Side-chain requirements of a minibinder against a Paracoccaceae cupin

The starting design was a 65-residue minibinder whose two helices and trailing loop lay against a cupin domain-containing protein from Paracoccaceae. All structures were modelled, and every statement about binding is a prediction drawn from those models rather than a measurement.

Target sequence: MSAVNRWVLGELMAGISDLRTIANVSTAQFEPMQIKGAVCDDVWWFNISFDEVSGRGSYLMIMAPGSFSAPHRHLGMEEFYVLDGEMVDFDGTIYGTGDFVSLKAGSQHQSTSPSGCKLIVTHHGKIRNLQPEEWDQAIDH

Starting binder sequence: MSLKKILKAYALAERLFKRIVKKKEENGVTLSPEVQSPLRDKIVRRNLFFFALADDDDDDDYRGV

The two are predicted to dock like this:
């Protein structure tokens, strides 16, 4: 076995423990969500695999009672599973514990959690926050 | 943010607030004025904050649902 093969094999032999992240909604150490350095006091998250550069990956999320998301457009598919609690979308649709929600690219919405919720969220692309004029045109559709 | 955008943000917050109250009433929950007032205030403040971020030319990604 050549020295080159040994070095390559060492690099390729990174074990599963180096390539694995485990998240448990009951024990995860959630951090406050930040938007442009501003700390949100009512939304928390724990990263699993979300990459800010690509806008792809998964994280755990806690929405405190009465918290809101920004009006936004999904540039890629977004999916989430409601682990606990409820979320209400701008059109009145209620997502409850056990619901899996799939939102196609191009969808635009704003949601809230009046009683609070816990989610697992997966992004397949970035989101874009909407300006008031954009949301005004979209809010009834 | 310009005054025009601020006024539109208020109008949008009021529309969202009314939908939430209506949905609660359809589900048998009548919100008291003591619950409604803080809810409306939070929606207004949150929307103004979010719209100010969207008005920024910096293309920051936002995590959310």
């Amino acid at each position: 076995m050549s020295a080159v093969n040994r070095w390559v094999l060492g690099e390729l032999m990174a074990g599963i423990s180096d390539l694995r992240t485990i998240a448990n909604v009951s024990t995860a150490q959630f951090e406050p969500m930040q938007i442009k350095g501003a700390v949100c006091d009512d939304v928390w998250w724990f990263n699993i695999s979300f990459d800010e550069v690509s806008g792809r990956g998964s994280y755990l999320m806690i929405m405190a009672p009465g918290s809101f998301s920004a009006p936004h457009r999904h540039l890629g598919m977004e999916e989430f599973y409601v682990l606990d609690g409820e979320m209400v979308d701008f059109d009145g649709t209620i997502y409850g514990t056990g619901d899996f929600v799939s939102l196609k690219a191009g969808s635009q919405h704003q949601s809230t959690s009046p009683s609070g919720c816990k989610l697992i969220v997966t992004h397949h692309g970035k989101i874009r926050n909407l300006q008031p004029e954009e949301w005004d045109q979209a809010i009834d559709h | 943010m310009s005054l025009k955008k601020i006024l539109k943000a208020y109008a949008l917050a009021e529309r969202l607030f009314k939908r939430i109250v209506k949905k609660k009433e359809e589900n048998g929950v009548t919100l008291s004025p003591e619950v409604q007032s803080p809810l409306r205030d939070k929606i207004v403040r949150r929307n103004l904050f979010f719209f100010a971020l969207a008005d920024d030319d910096d293309d920051d990604d936002y995590r959310g649902v």

The binder's first helix ran from the target's P132, W135 and I139 towards F68, F90 and I94. Its second helix covered the target's F68, P71 and I35 and formed salt bridges with D41 and D42. The acidic tail ended in V65, which nestled among the target's M61, M87, L119 and V121. Mutations below always refer to the binder.

Carrying K23R, in the first helix, the complex in trial 1 was predicted to be more stable than the starting one. The lysine had rested against the target's G92 and I94. The arginine kept I94, reached V88 and P114, and formed a salt bridge with E86. Its longer reach and broad guanidinium group probably let it cover nonpolar surface while pairing with the acid. K23R was carried forward.

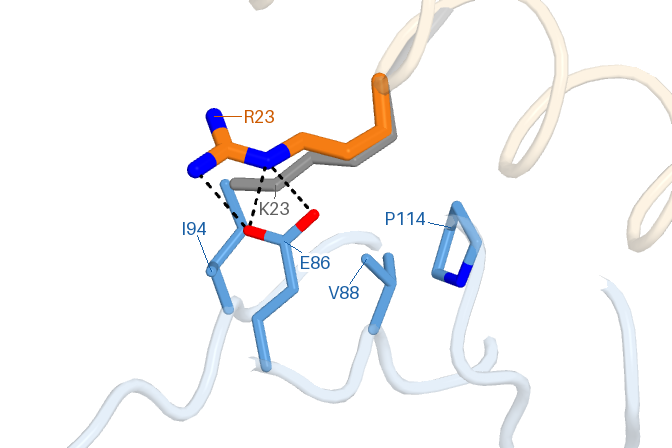
K23R beside target E86, V88, I94 and P114, with the old binder laid onto the new pose, the old side chain gray, the new one orange and target residues blue. These views use one predicted model apiece and draw its polar contacts as dashes; the discussion ignores those that don't recur across predictions.

Under K5Q, D60S and V65A together, in trial 2, the predicted interaction was about the same as for the best design so far. Position 5, in the first helix, exchanged a hydrogen bond to the target's Q131 for one to E133, and position 60, in the tail, remained marginal. The terminal alanine lost the target's M61, L119 and V121, kept M87 and gained F80, while its backbone still bonded to H109 and S111. Those bonds may have compensated for the smaller side chain. The mutations were not kept.

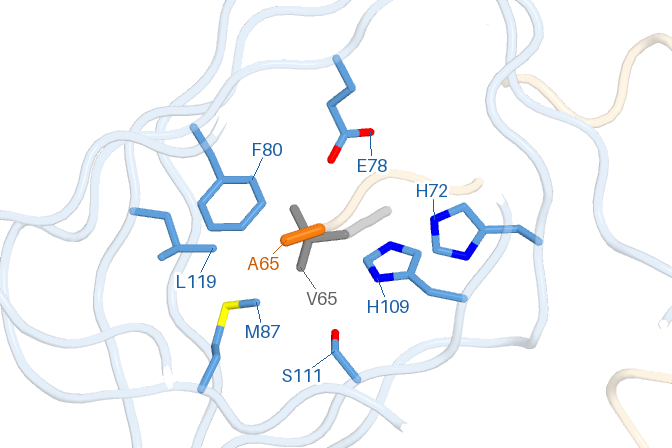
V65A with target F80, M87, H109, S111 and L119.

In trial 3, the effect of L12M and F51E on predicted affinity was strongly detrimental, and no reliable pose emerged. L12, in the first helix, had touched the target's W135 and I139, while F51, in the second, had covered P71 and L130 to P132. Replacing that ring with a carboxylate on a largely nonpolar patch seemed the likelier cause, although the methionine could not be cleared.

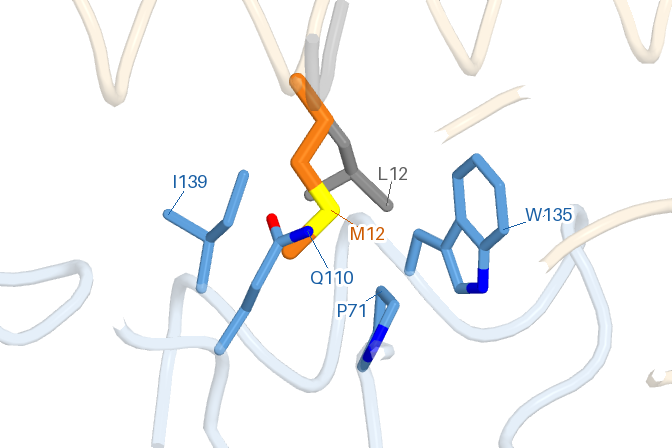
L12M with target P71, Q110, W135 and I139.

Following A54F, near the end of the second helix, the complex in trial 4 showed essentially unchanged predicted binding. The alanine had touched the target's N129 and Q131. The ring kept N129 and the backbone bond to Q131 and extended to I35 and K36, but the binder's K8 lost its hydrogen bonds to the target backbone. The site evidently had room for bulk without rewarding it here, and the alanine stayed.

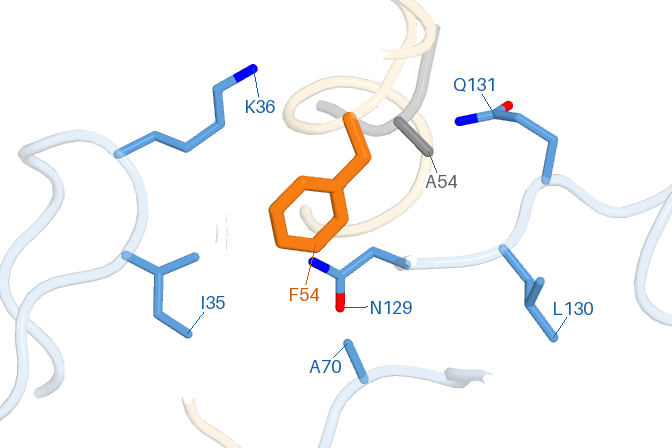
A54F with target I35, K36, N129 and Q131.

With A11P, K42I and D61N, the binder of trial 5 was expected to bind less readily, and could not be placed with confidence. A11 had touched the target's I139, K42 had paired with the target's D42, and D61 had lain against I35. Proline may have distorted the first helix, and isoleucine could not supply the second helix's lost salt bridge, but the three effects were inseparable.

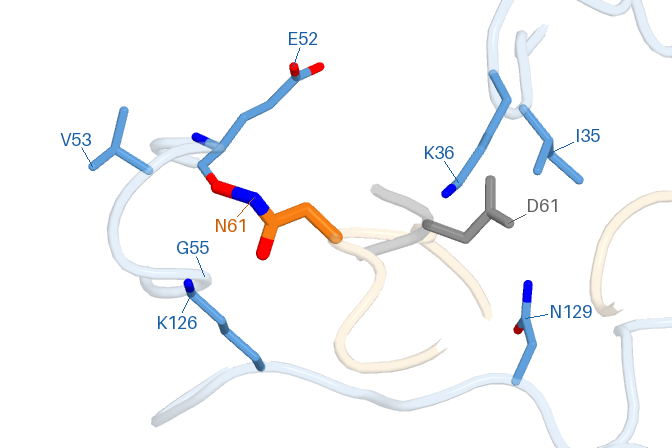
D61N with target I35, K36, E52 and N129.

Carrying K5Q and R15I, both in the first helix, the complex in trial 6 appeared more stable in the model than the best design so far. Q5 again bonded to the target's E133. R15 had touched I139 and bonded to its backbone, whereas the isoleucine gave up that bond and lay against both I139 and F90. A compact hydrophobe plausibly suited these two nonpolar neighbours, though neither mutation was tested alone. Both were carried forward.

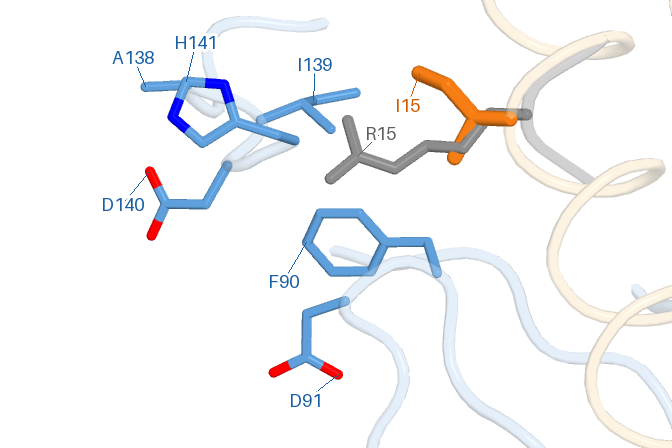
R15I with target F90, D91, I139 and D140.

Under L16Q and A54E, in trial 7, the predicted interaction was strongly disfavoured and had no dependable pose. L16, in the first helix, had sat against the target's F68, Q110 and T112, and A54 against N129 to Q131. Both sites received polar groups that are costly to strip of water, and either could have been responsible.

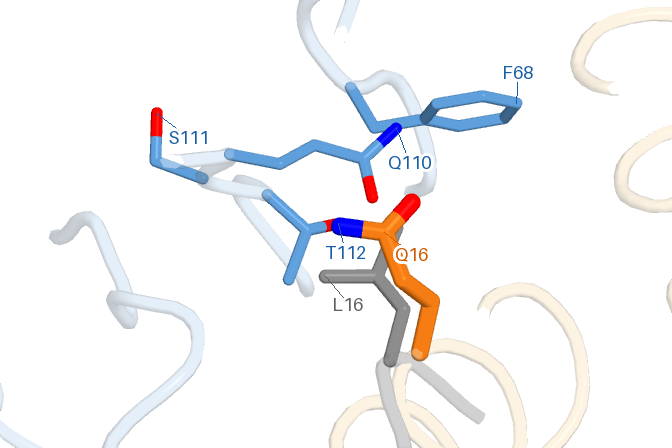
L16Q with target F68, Q110, S111 and T112.

For the tail mutations D58K and D61N, in trial 8, no appreciable effect on affinity was expected. The aspartates had only grazed the target's K36 and I127, respectively. The lysine found no lasting partner, while the asparagine bonded to the backbone of the target's E52. These charges seemed dispensable, which also made D61N an unlikely culprit in trial 5. Neither mutation was retained.

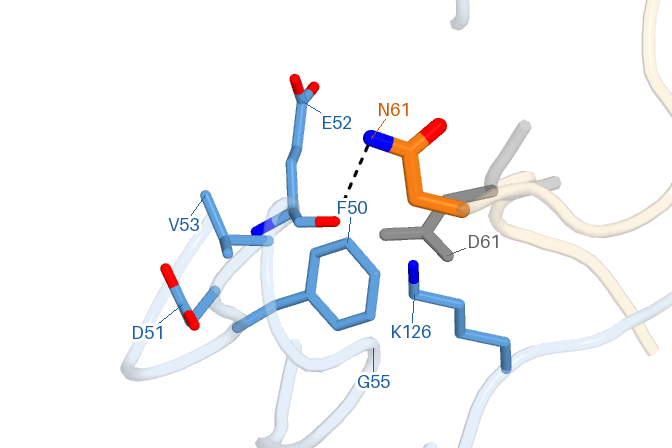
D61N with target F50, D51, E52 and V53.

Following L16F, the complex in trial 9 showed greatly impaired predicted binding. The ring retained the leucine's partners, the target's F68, Q110 and T112, and added D89, F90 and S111. Farther along the helix, however, the binder's R23, K24 and N27 lost contacts with the target's V88, P114 and E86. The ring may have been too large, shifting the helix even as it touched more residues.

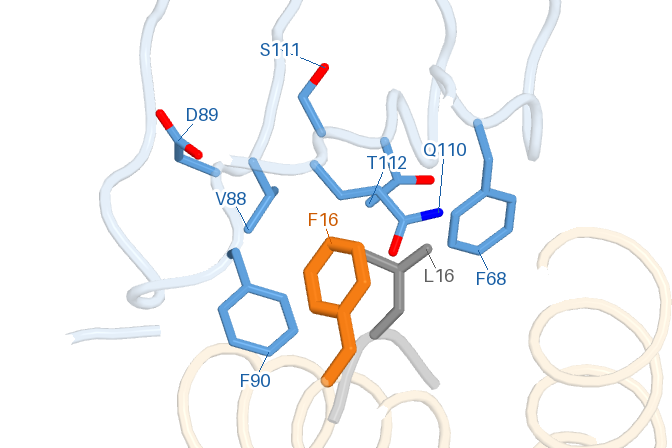
L16F with target F68, D89, F90 and Q110 to T112.

With L12I, the binder of trial 10 was expected to bind more readily. Isoleucine touched the target's W135 just as leucine had, so the local contacts did not explain the gain. Elsewhere, the binder's R19 gained the target's F90, N47 gained P71, and F51 formed a backbone hydrogen bond to Q131. The altered branching perhaps let both helices settle more closely. L12I was carried forward.

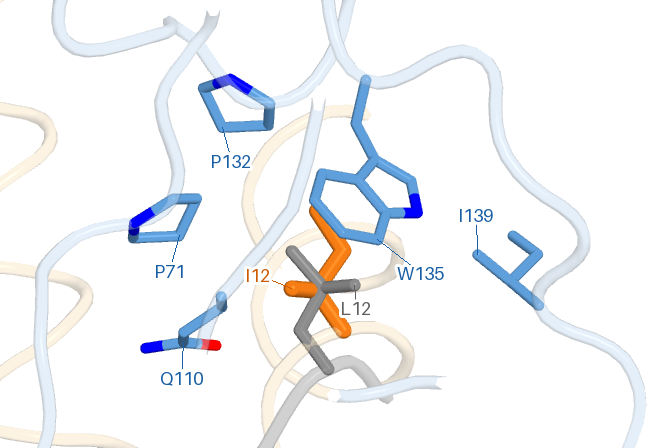
L12I with target P71, P132, W135 and I139.

Carrying L16F and D55E, the complex in trial 11 was modelled as far less stable than the best design so far. Position 55, at the start of the tail, only brushed the target's Q131 with either acid. The phenylalanine again spread to the target's D89 and F90, while the binder's K8 and A11 lost W135 and I139. Given trial 9, the ring was the probable cause.

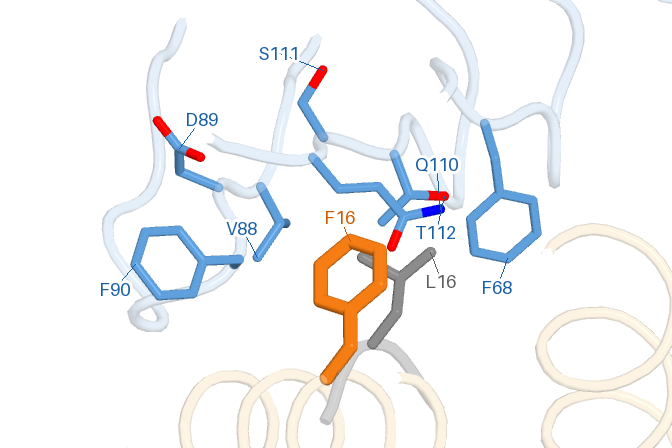
L16F with target F68, V88 to F90 and Q110 to T112.

Under I15F, in trial 12, the predicted interaction was disfavoured. Both side chains met the target's F90 and I139, but with the ring present the binder's A11 lost I139 and R19 no longer lay against F90 and D91. The extra bulk probably crowded these neighbours on the helix, so the isoleucine stayed.

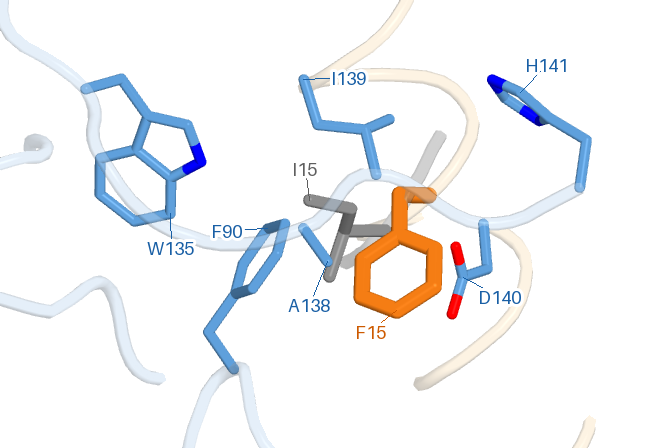
I15F with target F90, W135, I139 and D140.

In trial 13, the effect of A54F, D55E and D58P on predicted affinity was beneficial. F54 traded the alanine's contact with the target's L130 for I35 and K36, and E55 stayed marginal. Where D58 had lacked a steady partner, the proline rested on the target's R128 and made backbone hydrogen bonding with N129. Proline restricts backbone motion and may have held the tail in a suitable shape. Since A54F alone had been neutral in an earlier design, D58P was a plausible contributor, but it was never isolated. All three were carried forward.

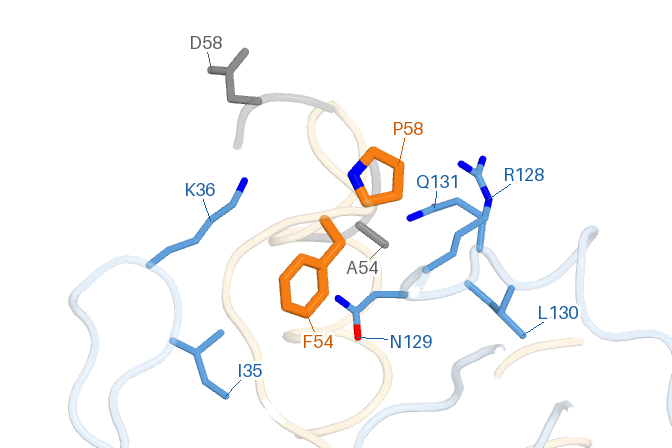
A54F and D58P with target I35, K36, R128 and N129.

Following K24Y and Y62T, the complex in trial 14 showed about the same predicted binding. In the first helix, tyrosine leaned on the target's P114, which the lysine had only skimmed. In the tail, threonine replaced a faint contact with the target's I127 by a hydrogen bond to N129. These gains may have been too peripheral to matter, and were not kept.

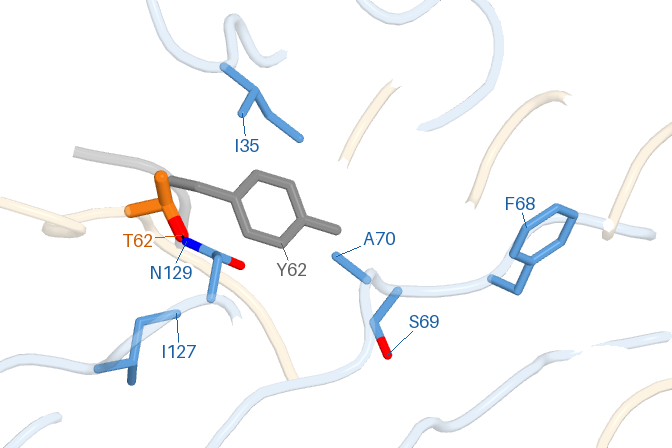
Y62T with target I35, I127 and N129.

With L16F alone, the binder of trial 15 was expected to bind far less readily than the best design so far. The ring once more added the target's D89 and F90 to the leucine's contacts, while the binder's R23 lost its salt bridge to E86 and R19 its bond to the backbone of D91. The repeated penalty suggested a size limit that the other changes had not relieved.

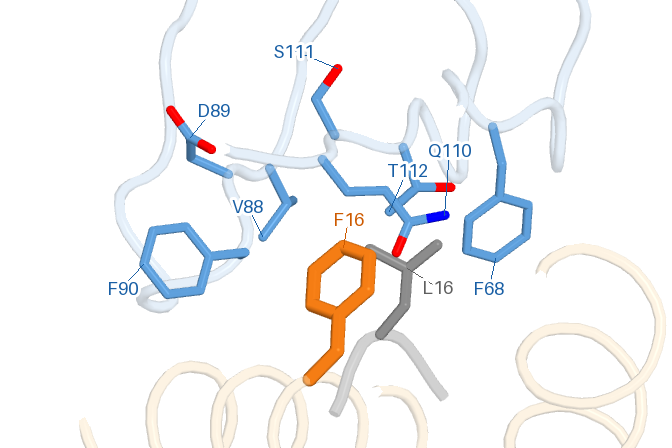
L16F with target F68, D89, F90 and Q110 to T112.

Carrying K18R, in the first helix, the complex in trial 16 appeared about as stable in the model as the best design so far. Neither side chain held a steady contact with the target, so the exchange presumably had little to act on. The lysine stayed.

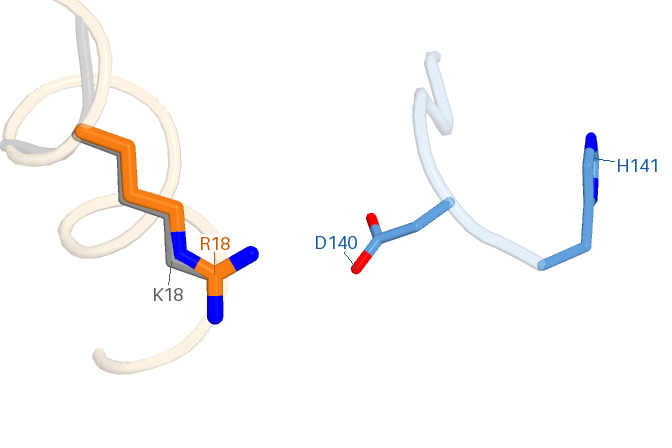
K18R with target D140 and H141.

The best design overall was that of trial 13, combining K5Q, L12I, R15I, K23R, A54F, D55E and D58P. Its interface was modelled with confidence, and its predicted binding was far better than that of the starting design.

Final binder sequence: MSLKQILKAYAIAEILFKRIVKRKEENGVTLSPEVQSPLRDKIVRRNLFFFALFEDDPDDDYRGV

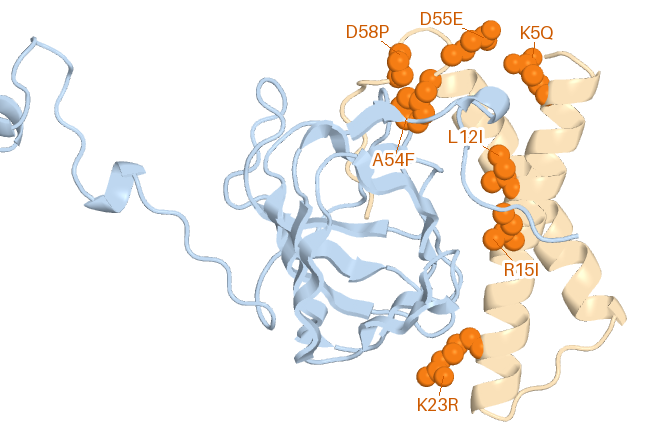
The final complex, with the target pale blue, the binder pale orange and side chains that differ from the start shown as orange spheres.

The predictions favoured a first helix with medium-sized aliphatic side chains: isoleucine at 12 against the target's W135, isoleucine at 15 against F90 and I139, and leucine at 16 against F68 and Q110 to T112. Arginine was preferred to lysine at 23, where it could reach the target's E86. The best model also used the binder's F50 and F51 to cover the target's F68 to P71, and F54 with P58 to engage I35, K36, R128 and N129, while the terminal residue was anchored by backbone bonds. Binder positions 18, 24 and 60 to 62 tolerated the changes tried, apart from one confounded trial. The predictions argued against phenylalanine at 15 and especially at 16. Less certainly, because these came in combinations, they also argued against polar or acidic residues at 16, 51 and 54, proline at 11, and loss of the positive charge at 42.